# Mutating a nanobody against an ArnR1-like winged helix protein

The target is an ArnR1-like winged helix-turn-helix domain-containing protein from Candidatus Bathyarchaeota archaeon.

Target sequence: MNSLRRQVRSRLSIIRDVLKCVKDEGKAPITRIMYGSRIPYDRLEPLLNELISKNILKRIENNGRKYYIITEKGNKLLNEIERFKNVLEKLGLEI

Starting nanobody (VHH), numbered sequentially: QVQLVESGGGLVQAGGSLRLSCAVSGRTISPKLLGWFRQAPGKEREFVAGIIWLFGITYVADSAKGRFTISRDNAKNSVYLQMDSLKPEDTALYYCAAERLYDDGTPGVYGEITYWGQGTQVTVSS

Computed backbone of the complex, before any changes:
Amino acid sequence: MNSLRRQVRSRLSIIRDVLKCVKDEGKAPITRIMYGSRIPYDRLEPLLNELISKNILKRIENNGRKYYIITEKGNKLLNEIERFKNVLEKLGLEI
Amino acid sequence: QVQLVESGGGLVQAGGSLRLSCAVSGRTISPKLLGWFRQAPGKEREFVAGIIWLFGITYVADSAKGRFTISRDNAKNSVYLQMDSLKPEDTALYYCAAERLYDDGTPGVYGEITYWGQGTQVTVSS
Repeated sequence: MNSLRRQVRSRLSIIRDVLKCVKDEGKAPITRIMYGSRIPYDRLEPLLNELISKNILKRIENNGRKYYIITEKGNKLLNEIERFKNVLEKLGLEI
Repeated sequence: QVQLVESGGGLVQAGGSLRLSCAVSGRTISPKLLGWFRQAPGKEREFVAGIIWLFGITYVADSAKGRFTISRDNAKNSVYLQMDSLKPEDTALYYCAAERLYDDGTPGVYGEITYWGQGTQVTVSS
């Protein structure tokens, strides 16, 4: 039974959704990430800056437009998050 | 193999604090998922908090959010659960748990929680 927990995402789930969106796009402008992750700009931009500072994402500019791409470290983190969520699900638990 | 030893449980009054420790030993623990689980008599096991070791990213279950903090000490290979503002509902046997990897750290299908501590009892009186 999906409950209110799915409406209120944990920080881990928010990071997972952002990384997944960027990975699926290959390179993603912030507006695409906002749409794909359902995170408003005011909360998304600080998170993106944090992920960049930790070398989880990289920002590139192309023709004056800013895009985000996932790094090798970011892919490793995404995989670890997916495994964490999968393990909990197998135990009958949900984050 | 990975061995997990919990300590720090005990009897405490409501509103009090306890700090649980999990000493982790074995071949590979980083970047494994480490977490705390609890089970009260007659209830299902419940996830409490977890940490992704390599990245220091934590998650605390809604029932403990704002009251519990998970952390690590790389030098001591230890994971801690700081429990503040304890309630009678927090009374449970608390387990430290870790994921086993079957290959050289390739992510995916092989991850599962296979290492459990013996548990440490936390009892919160009103």

All structures and outcomes here come from computational predictions of the binding interface, not from measurements.

## Trial 1: Y59V and V109Y

The Y59V/V109Y variant is built from the starting design, and it is predicted to bind neither more nor less strongly. Binder position 59 sits in CDR2 and position 109 in CDR3. Neither design can be placed reliably on the target, so there are no contacts to interpret. The starting design remains the current lead.

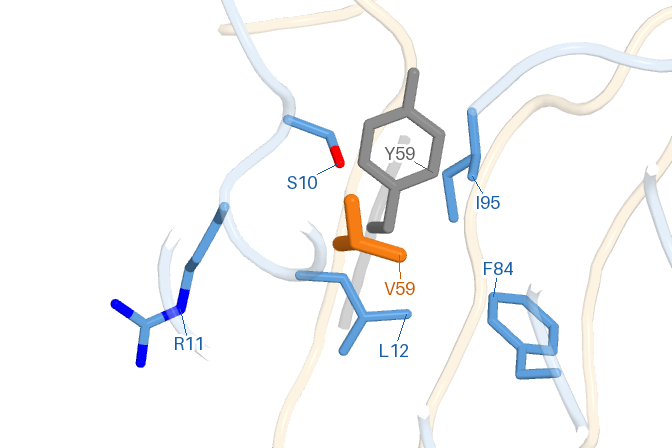
Y59V near target S10, R11, L12, F84 and I95, with the old side chain gray, the new one orange and target residues blue. These views use one predicted model apiece and draw its polar contacts as dashes; the text counts only contacts that most of the models share.

## Trial 2: I52R and L54E

I52R with L54E is classed as reducing predicted affinity. Both mutations put a charge on a hydrophobic CDR2 position. That could remove useful nonpolar surface, but the binding mode is too uncertain to tell.

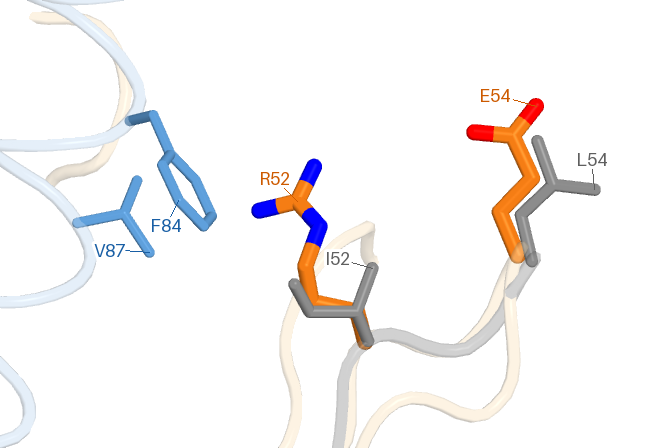
I52R and L54E near target F84 and V87, with the old binder overlaid on the new pose.

## Trial 3: L101I, V109H and G111M

The effect of L101I, V109H and G111M on modelled binding is detrimental. CDR3 gains a polar histidine, a differently branched side chain at 101 and a methionine in place of a flexible glycine. No dependable contacts explain the loss.

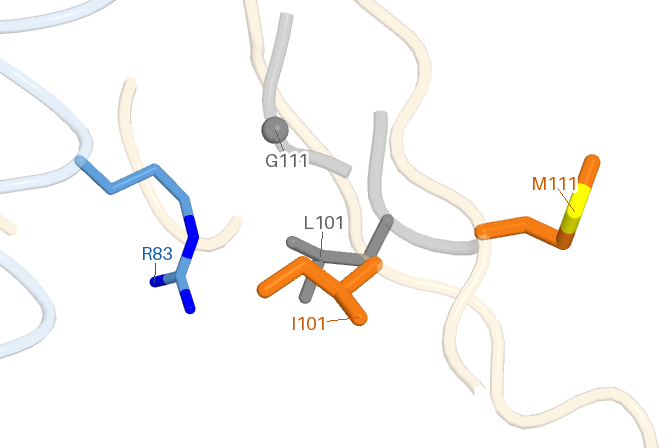
L101I and G111M near target R83.

## Trial 4: F55L and I57K

What F55L and I57K produce is weaker predicted binding. CDR2 loses an aromatic ring and gains a positive charge, but with the nanobody's placement unresolved, neither can be singled out.

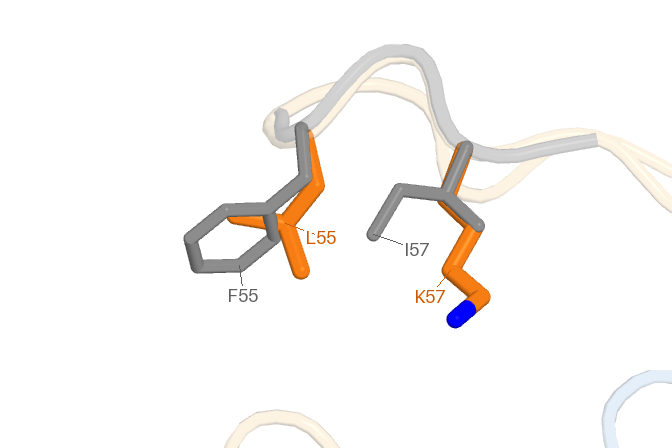
F55L and I57K, with the old binder overlaid on the new pose and no target residue near enough to draw.

## Trial 5: I57R and I113V

Built from the current lead, the I57R/I113V variant is the weaker binder in the prediction. CDR2 position 57 again takes a positive charge, while CDR3 position 113 shrinks. Position 57 may dislike long cationic side chains, but both tests include another mutation and lack a trustworthy pose.

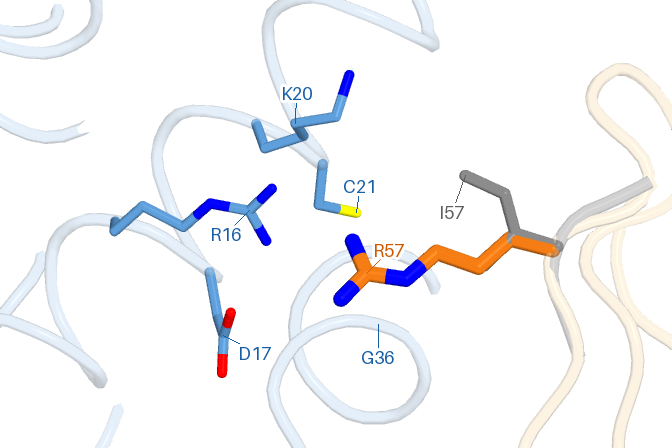
I57R near target R16, D17, K20, C21 and G36, with the old binder overlaid on the new pose.

## Trial 6: L101Y and G111Q

The computed classification for L101Y with G111Q is affinity-reducing. Both add bulk and hydrogen-bonding groups to CDR3, yet the model still finds no convincing way to dock the nanobody. The starting design stays the current lead.

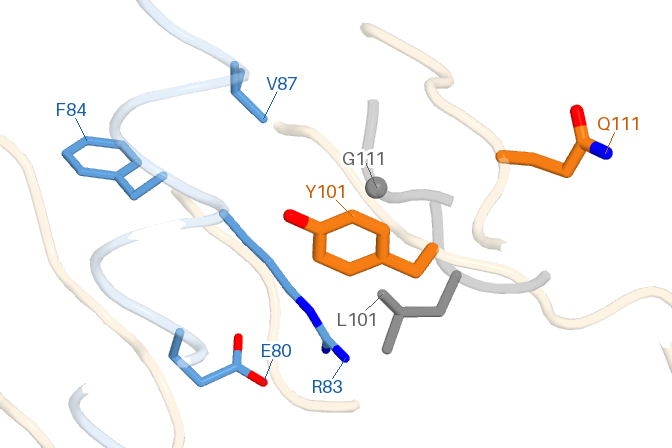
L101Y and G111Q near target E80, R83, F84 and V87.

## Trial 7: V109L and Y110L

The effect of V109L and Y110L on predicted binding is favorable, and this variant becomes the current lead. The nanobody now has a well-defined pose. In CDR3, L110 lies against target R83 and N86 and makes a backbone hydrogen bond to target K90, while binder L109 has no consistent contact.

Leucine can rest along the nonpolar stretch of an arginine side chain, which may help at 110. Position 109 could equally be shaping the loop, so the gain belongs to the pair.

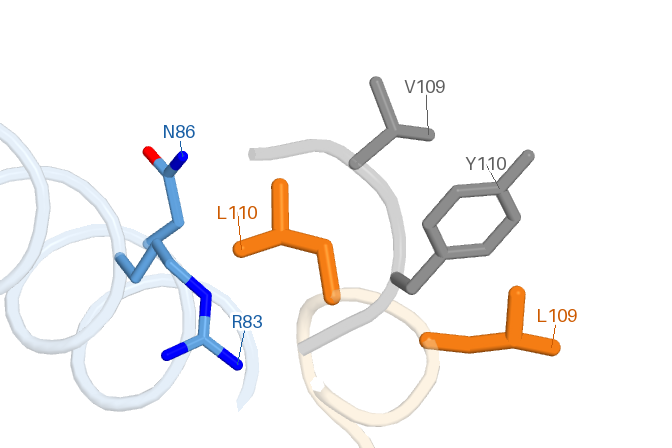
Y110L and V109L near target R83 and N86.

## Trial 8: F55D, L110D and G111Y

F55D, L110D and G111Y produce far weaker predicted binding, and the pose becomes unreliable. In the current lead, F55 of CDR2 packs against target K73, K76 and L77. In CDR3, L110 meets target R83 and N86, and G111 just grazes target V87.

Aspartate might look attractive beside lysine and arginine, but their long carbon chains also provide a packing surface that a short carboxylate covers poorly. Lost packing is a plausible cause, as is crowding by the new tyrosine.

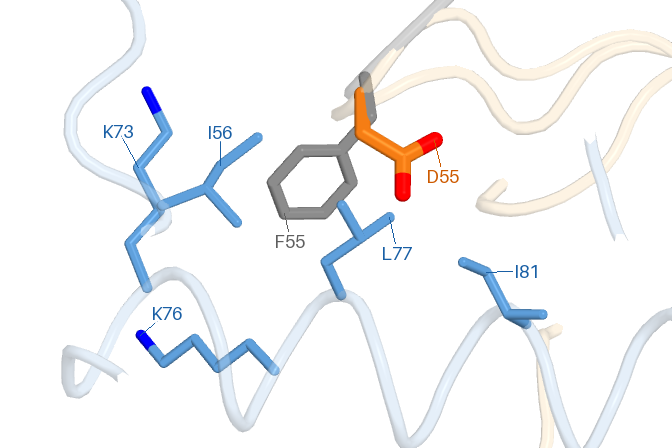
F55D near target I56, K73, K76, L77 and I81, with the variant overlaid on the earlier design's pose.

## Trial 9: L33N

The L33N variant, made from the current lead, is predicted to be a much weaker binder. L33 in CDR1 rests on target F84, and with asparagine the complex no longer has a dependable arrangement. The two side chains are similar in size, so this single mutation suggests that the target's ring needs a nonpolar neighbor.

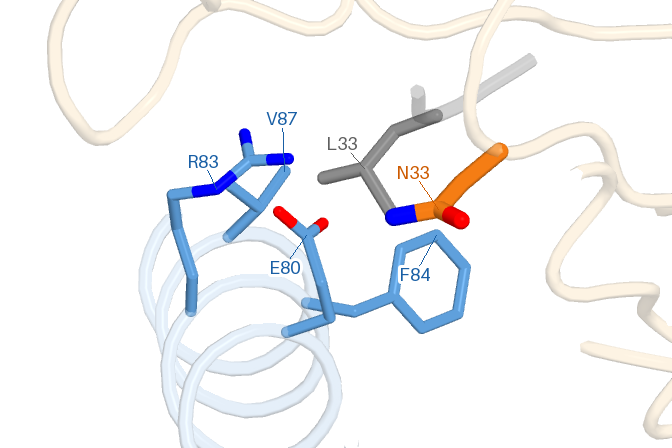
L33N near target E80, R83, F84 and V87.

## Trial 10: K32P and Y59A

K32P with Y59A is classed as sharply reducing predicted affinity, and it leaves no reliable pose. Beforehand, K32 in CDR1 packs against target E80 and forms a salt bridge with it, while Y59 in CDR2 spans target S10, F84, L88 and I95. Proline removes the charge and restricts the backbone, and alanine removes the ring. Either could account for the drop.

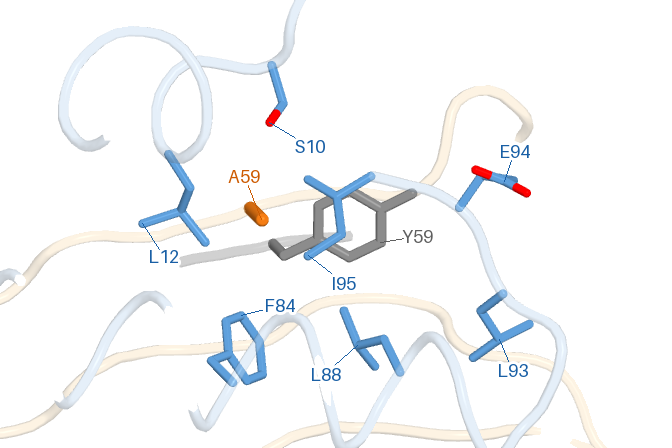
Y59A near target S10, L12, F84, L88, L93, E94 and I95.

## Trial 11: K32R, T106R and I113F

The effect of K32R, T106R and I113F on computed binding is favorable, and all three carry forward. Binder R32 keeps the salt bridge to target E80 and also packs against target R83, despite their like charges. In CDR3, F113 reaches target V87 where isoleucine has no lasting contact. Position 106 makes no stable contact with either side chain.

Elsewhere, binder L33 and L110 gain contact with target V87, and binder F55 with target E80. Binder E99 is no longer close to the like charge of target E80, and binder P107 leaves target R83. Broader coverage of this helix probably helps, though no one mutation can take the credit.

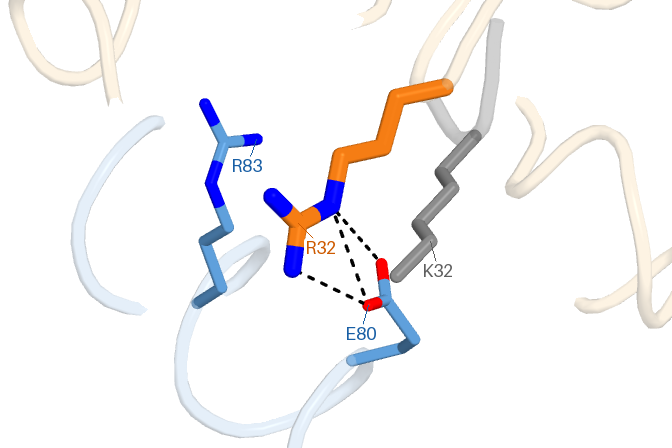
K32R near target E80 and R83.

## Trial 12: I57V

What I57V produces is tighter predicted binding, so it joins the current lead. I57 in CDR2 only brushes target L12, I15, L77 and F84, whereas V57 sits properly against target L77. Valine keeps the branched, nonpolar character with one carbon fewer, which may let the loop settle more comfortably.

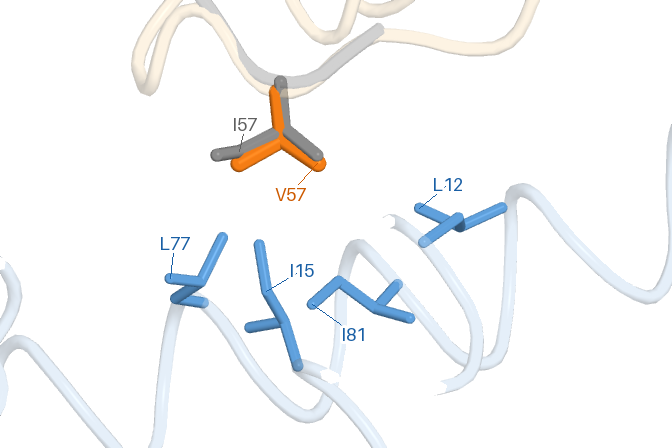
I57V near target L12, I15, L77 and I81.

## Trial 13: I29G, L33N and E99I

The I29G/L33N/E99I variant is built from the current lead and is by far the weaker binder in the model. Binder N33 keeps target F84 but loses V87. In CDR3, E99I trades a salt bridge with target R83 for packing against target F84 and V87. CDR1 position 29 has no persistent contact before or after.

Binder R32 also leaves target R83 and binder F55 leaves target E80, while binder V57 picks up target L12 and I15. The added nonpolar contacts apparently cannot offset the losses.

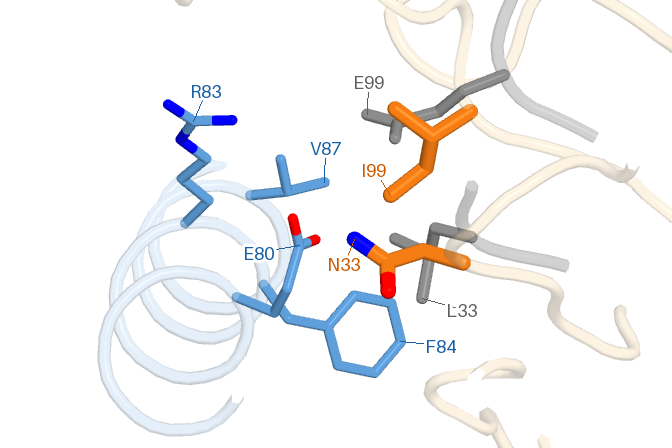
E99I and L33N near target E80, R83, F84 and V87.

## Trial 14: E99I and G108S

The prediction classes E99I with G108S as strongly affinity-reducing. Binder I99 touches target V87 but gives up the salt bridge to R83, and CDR3 position 108 has no regular partner either way. Binder R32 loses its packing with target R83, and binder F55 loses target I56 and E80. With binder L33 intact this time, the missing charge pair is the likeliest cause, although serine could also alter the loop.

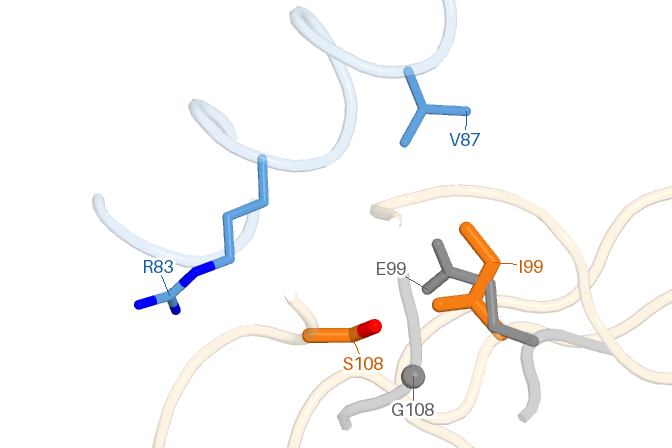
E99I and G108S near target R83 and V87.

## Trial 15: L33N, E99I and G108S

The effect of L33N, E99I and G108S on predicted binding is severely detrimental. The mutations remove both the leucine that covers target F84 and V87 and the glutamate that pairs with target R83. Those losses may explain why the variant cannot be placed with any confidence.

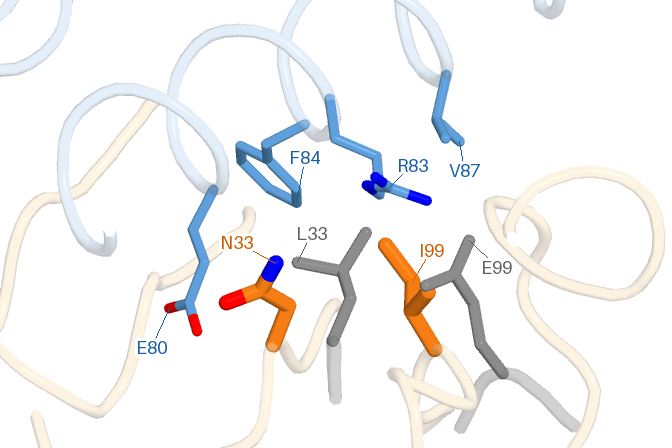
L33N and E99I near target E80, R83, F84 and V87.

## Trial 16: L33N

L33N alone produces far weaker modelled binding than the current lead. A pose survives here, with binder N33 touching target F84 but no longer V87. Binder Y59 loses target F84 and binder L110 loses target N86, while binder V57 gains target L12. As in trial 9, a polar amide seems a poor match for this hydrophobic patch, even with an improved interface around it.

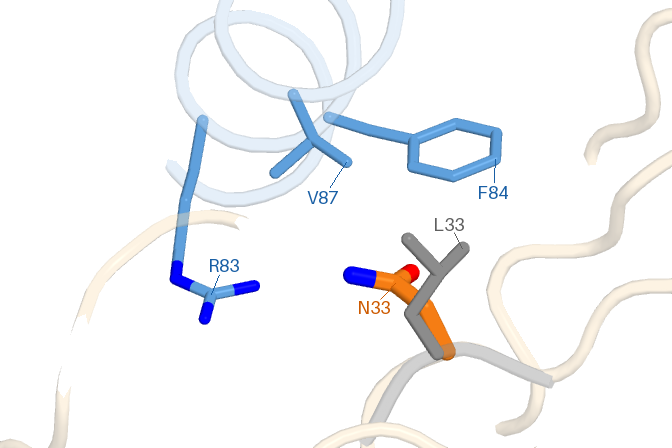
L33N near target R83, F84 and V87.

## Trial 17: L33I and Y59L

Made from the current lead, the L33I/Y59L variant is expected to be a much weaker binder. Binder I33 retains target F84 but misses V87. Binder Y59 contacts target S10, L12, F84, L88 and I95 and hydrogen-bonds to the backbone of target E94, whereas leucine keeps only F84 and I95.

Framework F47 of the binder trades target L91 for F84, binder L110 loses target R83 and N86, and binder E99 ends up near the like-charged target E80. Both replacements are hydrophobic, so shape, reach or the hydrogen bond probably matters too.

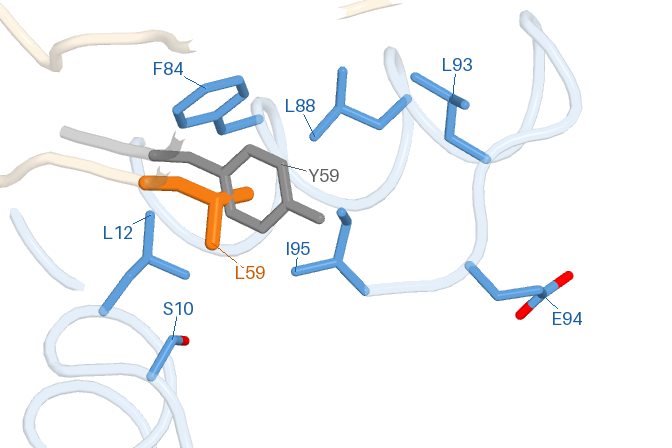
Y59L near target S10, L12, F84, L88, L93, E94 and I95.

## Trial 18: E99V

E99V is classed as greatly reducing predicted affinity. The salt bridge to target R83 disappears, and valine finds no lasting contact in its place. Binder R32 also stops packing against target R83, and binder L110 loses target N86 and V87.

This trial isolates position 99 and agrees with the E99I combinations. One reading is that the glutamate both holds target R83 and offsets its charge, letting binder R32 lie alongside.

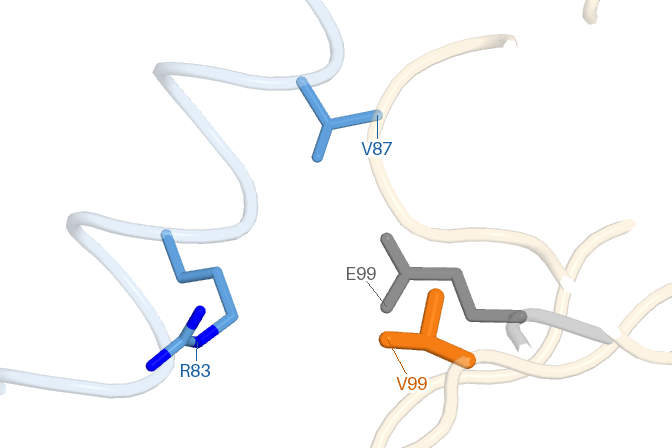
E99V near target R83 and V87.

## Trial 19: L54D and L101K

The effect of L54D and L101K on predicted binding is favorable, and both are kept. Neither CDR2 position 54 nor CDR3 position 101 consistently touches the target before or after, so their contacts do not explain the gain. Charged side chains may suit these positions better if they face solvent.

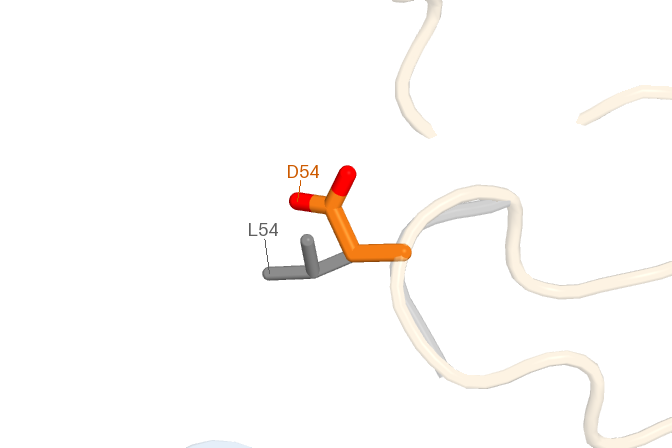
L54D, with no target residue near enough to draw.

## What this target wants from a binder

The best design comes from trial 19 and carries K32R, L54D, I57V, L101K, T106R, V109L, Y110L and I113F. It has a confidently modelled interface and is predicted to bind far better than the starting nanobody.

Final sequence: QVQLVESGGGLVQAGGSLRLSCAVSGRTISPRLLGWFRQAPGKEREFVAGIIWDFGVTYVADSAKGRFTISRDNAKNSVYLQMDSLKPEDTALYYCAAERKYDDGRPGLLGEFTYWGQGTQVTVSS

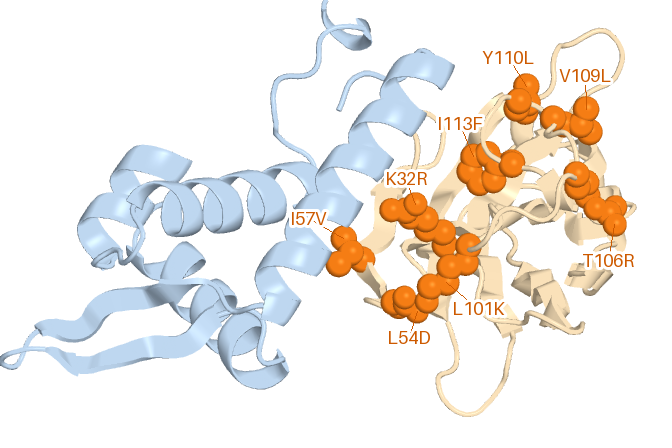
The whole final complex, with the target pale blue, the binder pale orange and side chains that differ from the start as orange spheres.

The predictions favor nonpolar coverage of the target's helical face from L77 to L91. Binder L33 covers target F84 and V87, binder I52 meets target E80, I81 and F84, and binder F113 adds to the contact with V87. On the binder's framework, F37 touches target L91 and F47 covers target F84, L88, L91 and L93.

In CDR2, they favor phenylalanine at 55 against target I56, K73, K76, L77 and E80, and a compact valine at 57 against target L77. Tyrosine at 59 combines broad packing with a hydrogen bond to the backbone of target E94. The preferred charge pairs are binder R32 with target E80 and binder E99 with target R83.

Binder L109 and L110 arrive together with the first reliable pose, although neither is among the final design's contacts. Binder D54 and K101 are likewise favored as a pair without a direct partner.

The changes the predictions most clearly disfavor are a polar asparagine at binder position 33 and a hydrophobic replacement for the glutamate at 99. Smaller side chains at 59, replacements for F55 and positive charges at 52 or 57 also look best avoided, though that evidence comes only from combined mutations.